# Binding the lysine-rich strands of archaeal Gar1 with a nanobody

## The chemical problem at this site

The target was Gar1 from Methanococcaceae, a protein component of the H/ACA RNA-protein complex, which guides pseudouridine formation in RNA. The chosen site mixes two kinds of surface that ask for different partners. Lysines crowd it and call for negative charge, but between them lie greasy and aromatic side chains that call for nonpolar contact. A binder has to serve both at once, without burying a charge against grease or leaving a lysine facing nothing useful.

Every structure and every binding outcome described here was computed; none was measured in a laboratory.

Target sequence: MGVIILKKVKLLHRTPKGKLIGITSVQPQINSFVFFKDGKKKIGKIYDIFGPANKPYVKIIPLNDSTAESALKSQEAYISNEDKKRRNKRDSGKRFGKK

The starting binder was a nanobody, numbered sequentially along the chain shown rather than by an antibody scheme.

Starting binder sequence: QVQLVESGGGLVQAGGTLKLSCAASGSIGFILGMAWYRQAPGKQRELVASIDFGDSTNYADSVKGRFTISKDNAENTLYLRMNSLKPEDTAVYYCKAEVDIDDDRHDYWGQGTQVTVSS

Computed backbone of the complex, before any changes:
């Protein structure tokens, strides 16, 4: 098992349309997966990114409402740098997410 | 503006195998999940199997262990492999996609493909 480097996203609130808003210190990729602390259970995908490049806000589309509420209750979400390494490939994640 | 086209239906003997395909095209947006439904004559349309964008699957009890839902993300294609087919599996099978476009949820349906299982 290779080392998975997790970067923390602080979850702030849900939007009226059910997306999660968080803030982080790295620039994630659109359509990359967002995880719970274990780096394995999925919360959703990066839907949009806005704000300052060094501390961006992220909009996350959750898998479902129950998952979104669990994530929000913990106030934490995690992104993997390994998703950044594969961002230029046409993989399953990109096809099932935002084009 | 998602179009779903099912294929792979037909006539098969009981105990046989069939593989359904559903190709998604158009302005796809975020596909939140895809599913197979079926409707036999005189019955309500029922969920057969679903898969979300996190690869979590769900199956109707009547098909569990016999049917397998899968997807090919490179081709935006959903599959349903149906093993050990029974006459009661006879139905029109429909592909459904749940899509997020511009922060709004939309449901799209295919035209359906007939599956007929002879005894």

In the starting model, the binder's three loops divided the work. From CDR1, Phe30 lay over target Lys45, Tyr47 and Ile61, Leu32 also touched Ile61, and Ile31 met target Phe96 through a backbone-to-backbone hydrogen bond. From CDR2, Phe53 covered Gly44, Lys45, Ile61 and Leu63, while Gly54 and Asp55 both engaged Lys42. CDR3 brought the acids: Asp100 paired with Lys19, Asp103 with Lys19 and Lys59, and Asp104 with Lys17.

## The CDR2 tip over Ile61 and Leu63

Trial 1 tested Phe53Val. What this mutation did to predicted binding was weaken it, by a large margin. Phe53 sat at the tip of CDR2, its ring against target Gly44, Lys45, Ile61 and Leu63. With valine there, the model no longer gave a trustworthy placement of the binder. Valine is nonpolar too, so the likely problem was size: a short side chain fills much less of a broad greasy patch. The starting design remained the best.

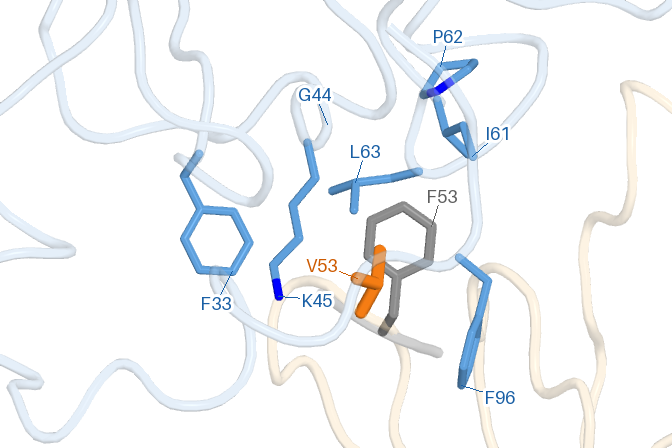
Close-up of Phe53Val, with the old side chain in gray, the new one in orange, and target residues Phe33, Gly44, Lys45, Ile61, Pro62, Leu63 and Phe96 in blue. Only one of the repeated predictions is pictured each time, with dashes for its possible hydrogen bonds; the text counts only contacts that most of the models share.

## The Phe96 contact and the acids of CDR3

Trial 2 combined Ile31Val/Asp103Ile, computed against the best design so far; the outcome was strongly negative for predicted binding. Ile31, in CDR1, had paired backbone to backbone with target Phe96 and rested against it. Asp103, in CDR3, had formed salt bridges with Lys19 and Lys59, lain against Lys17, and hydrogen-bonded to Tyr47 through its own backbone. The variant's position on the target could not be modelled reliably. Replacing an acid among lysines with a greasy side chain probably hurt, but the two mutations were not separated here. Neither was kept.

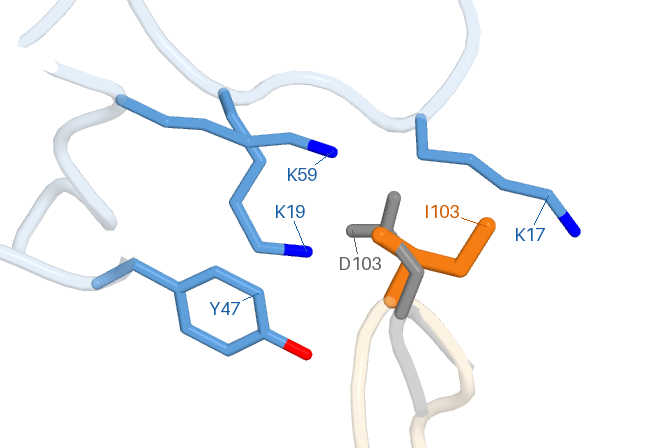
Close-up of Asp103Ile, the variant laid onto the earlier design's pose, with target Lys17, Lys19, Tyr47 and Lys59.

Trial 3 combined Ile28Val/His106Tyr. The binder bearing both mutations outperformed the best design so far in the predicted ranking, by a clear but not large step. Residue 28 opens CDR1, and its isoleucine had rested on target Lys99; the valine held no lasting contact. Residue 106, near the end of CDR3, touched nothing steadily on the target either as histidine or as tyrosine. The contacts therefore do not explain the gain, and the trial cannot say which mutation brought it. Val28 and Tyr106 were both carried forward.

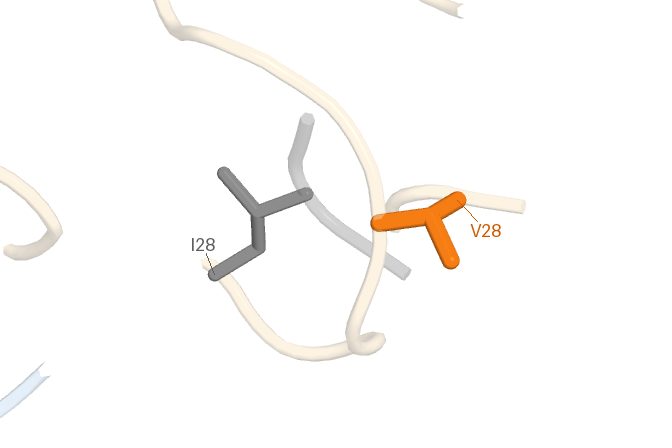
Close-up of Ile28Val, the old binder laid onto the new pose, with no target residue close enough to be drawn.

## The CDR2 glycine beside Lys42

Trial 4 tested Gly54Thr. What it did to predicted binding was weaken it severely. Gly54, next to Phe53 in CDR2, had used its backbone to hydrogen-bond to target Lys42. Threonine gave up that bond and leaned on Leu63 instead, and the whole pose shifted. Phe30 gained contact with Asn31, but Leu32 and Asp100 came away from Ile61, and Phe53 from Gly44. A plausible reading is that any side chain here takes up space the close approach needed. Gly54 stayed.

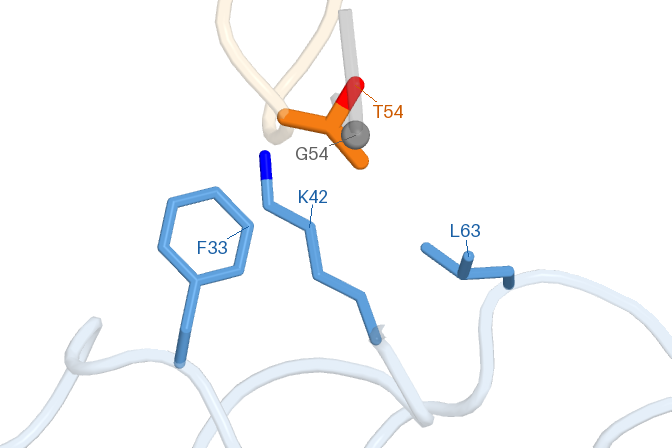
Close-up of Gly54Thr with target Phe33, Lys42 and Leu63.

Trial 5 put a long, charged residue at the same place, Gly54Arg, computed against the best design so far; the outcome was again strongly negative for predicted binding. Arginine also traded the Lys42 hydrogen bond for contact with Leu63. The binder shifted, Leu32 lost Ile61, and Phe53 lost both Gly44 and Leu63. A new backbone hydrogen bond from Asp103 to Lys17 did not make up for this. Besides its bulk, arginine added positive charge to a site already rich in lysine, which probably did not help. The mutation was dropped.

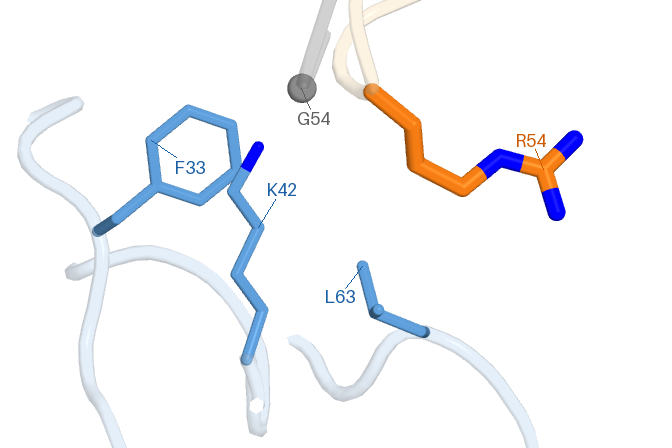
Close-up of Gly54Arg with target Phe33, Lys42 and Leu63.

## CDR1 grease and the CDR3 aspartates

Trial 6 combined Phe30Val/Asp100Ser. The binder bearing both mutations fell far short of the best design so far in predicted binding. Phe30, in CDR1, had covered Lys45, Tyr47 and Ile61. Asp100, in CDR3, had held a salt bridge with Lys19, a hydrogen bond to Tyr47, and contact with Tyr47 and Ile61. No dependable pose came out for the double mutant. It gave up an aromatic surface and a negative charge together, so the blame cannot be divided from this trial alone. Phe30 and Asp100 were retained.

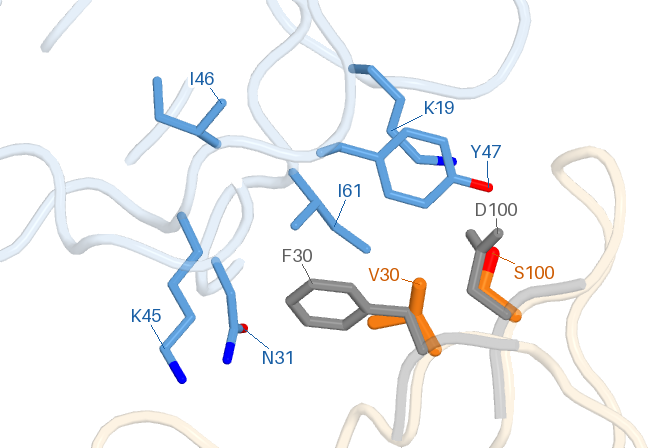
Close-up of Phe30Val/Asp100Ser, the variant laid onto the earlier design's pose, with target Lys19, Asn31, Lys45, Ile46, Tyr47 and Ile61.

Trial 7 tested Leu32Phe. What it did to predicted binding was weaken it by a wide margin. Leu32, in CDR1, touched target Ile61. Phenylalanine is just as greasy, yet the model lost its hold on where the binder sat. Since polarity hardly changed, the larger, flat ring was probably a poor fit in a space that suited leucine. Leu32 stayed in place.

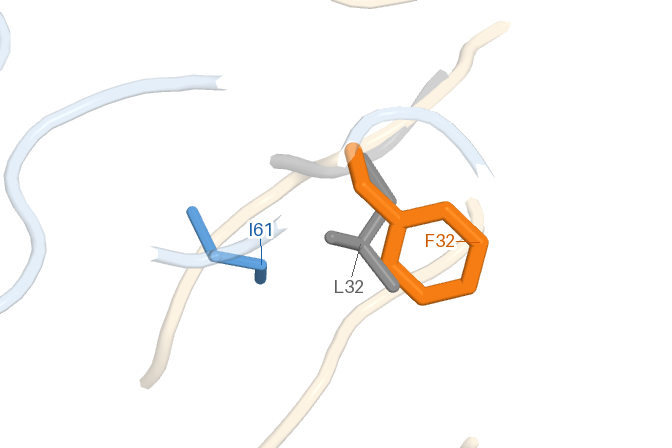
Close-up of Leu32Phe, the variant laid onto the earlier design's pose, with target Ile61.

Trial 8 combined Leu32Phe/Asp103Leu, computed against the best design so far; the outcome was strongly negative for predicted binding. Asp103 still had its salt bridges to Lys19 and Lys59, and leucine cannot form them. The predicted pose was too uncertain to read new contacts from. Leu32Phe had already done heavy damage alone, so this result adds little firm evidence about residue 103, though losing an acid beside lysines is an unpromising change. Nothing was carried forward.

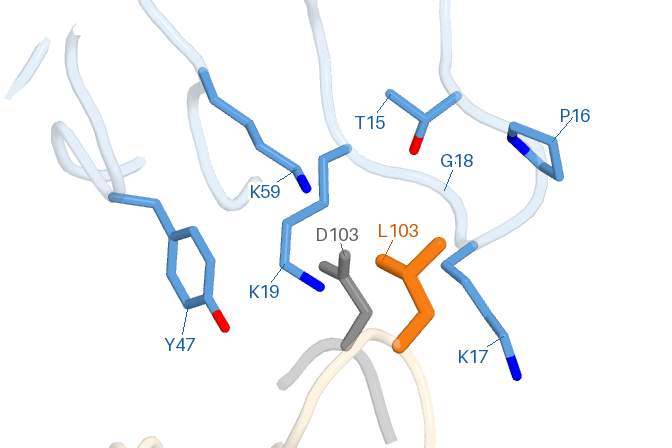
Close-up of Asp103Leu, the variant laid onto the earlier design's pose, with target Thr15, Pro16, Lys17, Gly18, Lys19, Tyr47 and Lys59.

Trial 9 tested Asp100Met. The binder bearing it was predicted to bind far worse than the best design so far. This time Asp100 was changed alone, which put its salt bridge with Lys19 and its hydrogen bond to Tyr47 directly to the test. Methionine could in principle have kept touching Tyr47 and Ile61, but no convincing placement emerged. The simplest inference is that Lys19 needed the negative charge. Asp100 was kept.

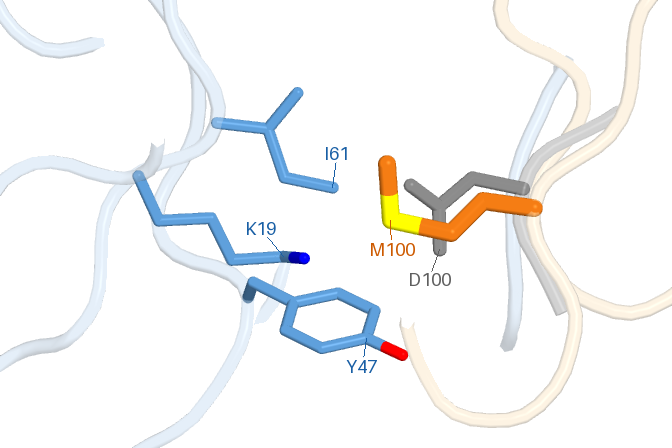
Close-up of Asp100Met with target Lys19, Tyr47 and Ile61.

Trial 10 combined Leu32Glu/Gly54Glu. What the pair did to predicted binding was weaken it drastically. One glutamate replaced the leucine that touched Ile61, and the other replaced the glycine whose backbone reached Lys42. The model could not place the result with confidence. Extra acid might seem welcome among so many lysines, but a charge facing Ile61 is a poor match, and Gly54 had already tolerated neither threonine nor arginine. The share of each mutation remains unknown, and both were set aside.

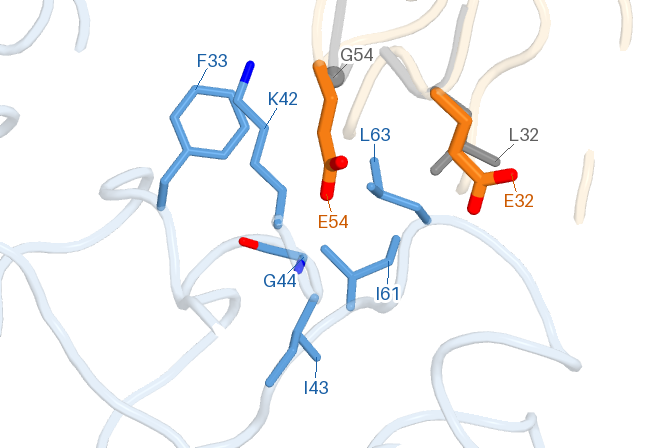
Close-up of Gly54Glu/Leu32Glu, the variant laid onto the earlier design's pose, with target Phe33, Lys42, Ile43, Gly44, Ile61 and Leu63.

Trial 11 returned to CDR3 with Asp100Phe, computed against the best design so far; the outcome was strongly negative for predicted binding. An aromatic ring might have been expected to suit Tyr47 and Ile61, but it cannot pair with Lys19, and the binder's position again became unreliable. As with methionine, loss of the charge is the likeliest cause, and greasy surface did not replace it. The aspartate remained.

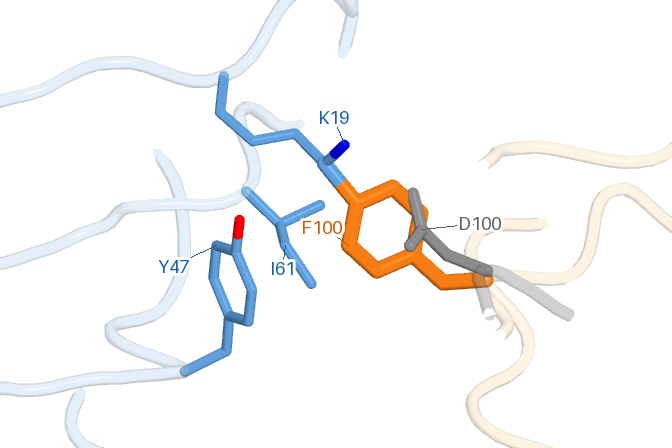
Close-up of Asp100Phe with target Lys19, Tyr47 and Ile61.

## The start of CDR1

Trial 12 combined Val28Ile/Gly33Thr. The binder bearing both mutations performed about like the best design so far in the predictions. Val28Ile restored the residue of the starting binder, and Gly33Thr added a small polar side chain later in CDR1. None of the four side chains involved, old or new, held a steady contact with the target, which fits the flat result. With no gain to justify them, the mutations were not adopted.

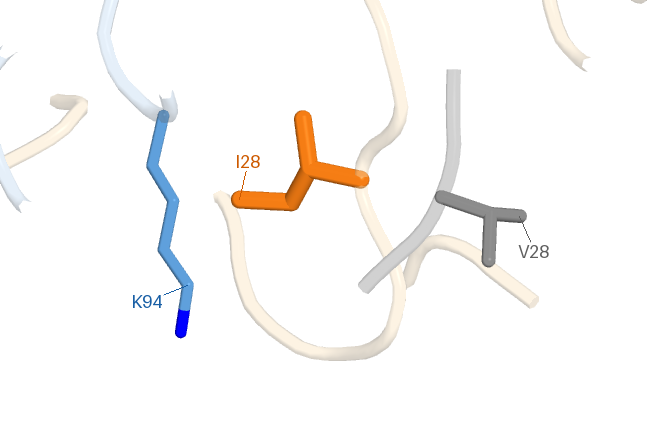
Close-up of Val28Ile with target Lys94.

## The CDR2 turn again

Trial 13 tested Gly54Ser. What it did to predicted binding was weaken it greatly. Serine is about the smallest step up from glycine in polar side chains, yet the backbone hydrogen bond to Lys42 was gone. Serine touched Phe33 instead, and Asp100 lost its contact with Ile61. That even this modest addition failed supports the idea that the position had no room for a side chain. Glycine was kept.

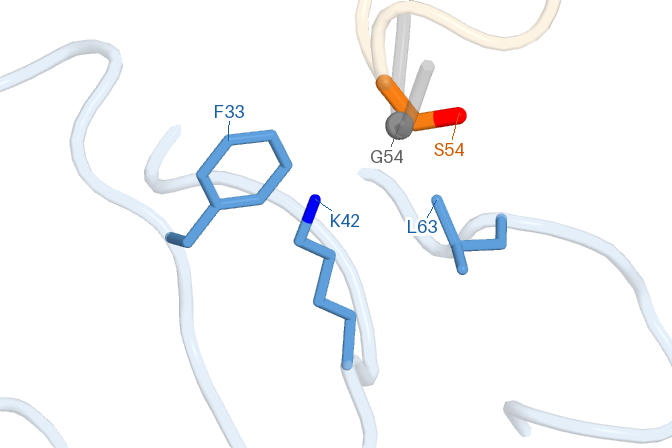
Close-up of Gly54Ser with target Phe33, Lys42 and Leu63.

Trial 14 combined Phe53His/Gly54Leu, computed against the best design so far; the outcome was strongly negative for predicted binding. Phe53 covered Gly44, Lys45, Ile61, Pro62 and Leu63, and Gly54 still reached Lys42 through its backbone. No believable pose was found for the double mutant. Histidine is more polar than phenylalanine and so less suited to this greasy patch, but the change at Gly54 may have been enough by itself. Both original residues stayed.

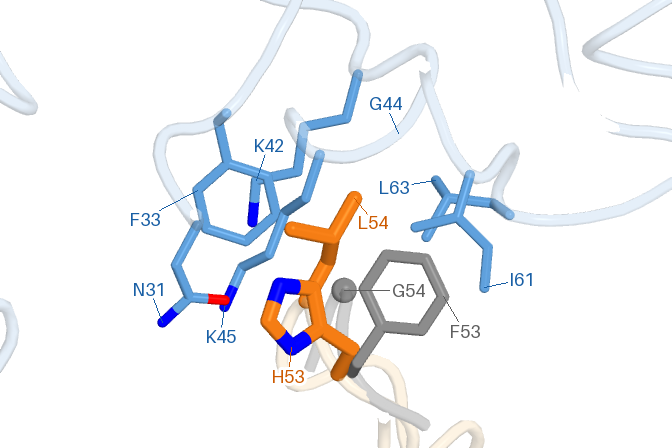
Close-up of Phe53His/Gly54Leu, the variant laid onto the earlier design's pose, with target Asn31, Phe33, Lys42, Gly44, Lys45, Ile61 and Leu63.

## CDR3 beside Tyr47

Trial 15 tested Asp102Glu. The binder bearing it was predicted to perform about the same as the best design so far. Asp102 had only grazed target Tyr47, whereas Glu102 hydrogen-bonded to it through its backbone. The acid charge was unchanged and the side chain only slightly longer, so a small effect is unsurprising. The aspartate was left as it was.

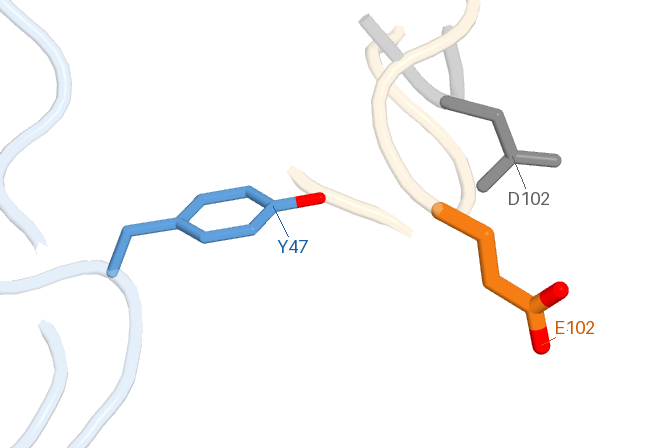
Close-up of Asp102Glu with target Tyr47.

## Residue 53 and the greasy patch

Trial 16 tested Phe53Leu. What it did to predicted binding was strengthen it, by a clear but not large step. Leucine gave up the contacts with Gly44 and Pro62 but kept Lys45, Ile61 and Leu63, and its backbone gained a hydrogen bond to Lys45. The pose shifted: Phe30 now reached Ile30 and Asn31, and Asp55 touched Phe33, while Asp100 left Ile61. Leucine probably kept enough greasy reach, where valine had been too short, while letting the loop settle differently. Leu53 was carried forward.

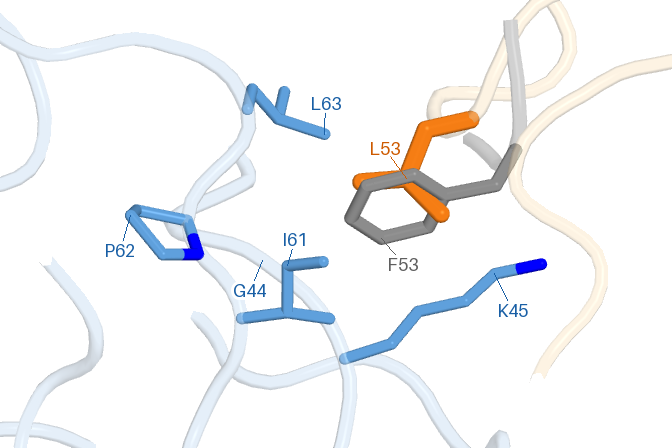
Close-up of Phe53Leu with target Gly44, Lys45, Ile61, Pro62 and Leu63.

## CDR1 facing Phe96

Trial 17 tested Val28Ile, computed against the best design so far; the outcome was flat for predicted binding. In the shifted pose, Val28 had paired backbone to backbone with target Phe96 and rested against it. Isoleucine held neither contact, though the pose moved again and Asp55 formed a salt bridge with Lys45. That new pairing may have offset the loss. Val28 was kept.

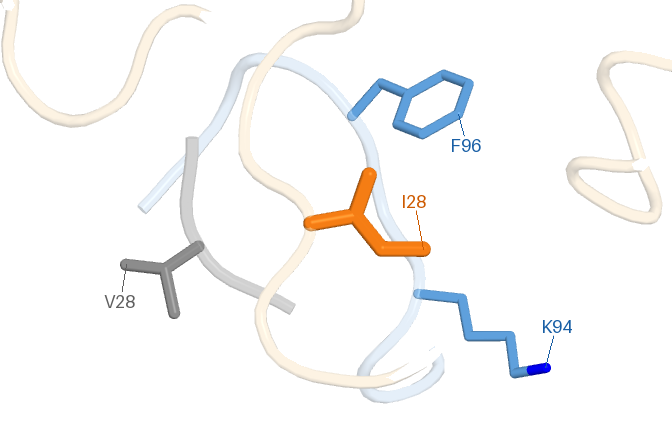
Close-up of Val28Ile, the old binder laid onto the new pose, with target Lys94 and Phe96.

Trial 18 tested Gly29Trp. The binder bearing it fell far below the best design so far in predicted binding. Gly29, in CDR1, came only lightly against target Arg95 and Phe96. Tryptophan might have been hoped to stack on Phe96, but the model found no secure placement for it. The probable reason is bulk: the largest natural side chain was put where there had been none. Gly29 stayed.

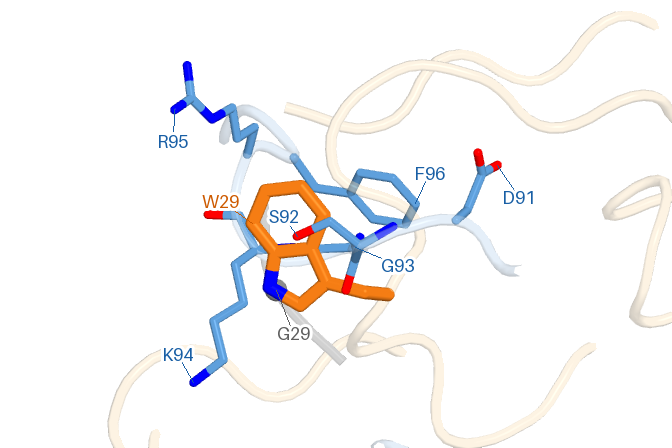
Close-up of Gly29Trp, the variant laid onto the earlier design's pose, with target Asp91, Ser92, Gly93, Lys94, Arg95 and Phe96.

## The design that came out ahead

The overall best was the starting binder with Ile28Val/Phe53Leu/His106Tyr. It was predicted to bind far better than the start, with moderate confidence in its modelled interface.

Final binder sequence: QVQLVESGGGLVQAGGTLKLSCAASGSVGFILGMAWYRQAPGKQRELVASIDLGDSTNYADSVKGRFTISKDNAENTLYLRMNSLKPEDTAVYYCKAEVDIDDDRYDYWGQGTQVTVSS

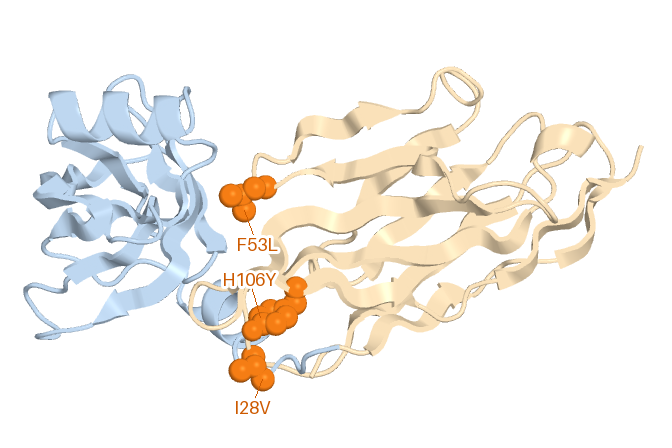
The whole final complex, with the target in pale blue, the binder in pale orange, and the side chains that differ from the start shown as orange spheres.

## What this target wants from a binder

The predictions favor acid opposite the lysines. Asp100, facing Lys19 and Tyr47, is the best supported case: methionine and phenylalanine each failed there alone, and serine failed alongside another mutation. Asp103, between Lys19 and Lys59, looks just as important from its contacts, but it was only ever changed together with a second residue. Asp104, paired with Lys17, was never tested. Asp102 appears more forgiving, at least toward glutamate.

Over Ile61 and Leu63, the predictions favor a mid-sized greasy side chain at residue 53. Leucine did better than phenylalanine, and valine did much worse. Leu32 looks best left alone, since phenylalanine failed on its own. Phe30 covers much of the same patch and seems worth keeping, though its one replacement came paired with the loss of Asp100.

Gly54 is best kept as glycine. Threonine, arginine and serine each failed there alone, and the backbone bond to Lys42 disappeared each time. Gly29 likewise appears unable to take tryptophan.

Residue 28 accepts valine or isoleucine about equally. That hints that His106Tyr may have supplied much of the early gain, but this mutation was never tested alone and its contacts offer no explanation. One loose end is the binder's own Lys71, which sits near target Lys45 with like charge. A neutral or acidic residue there would be a reasonable next test.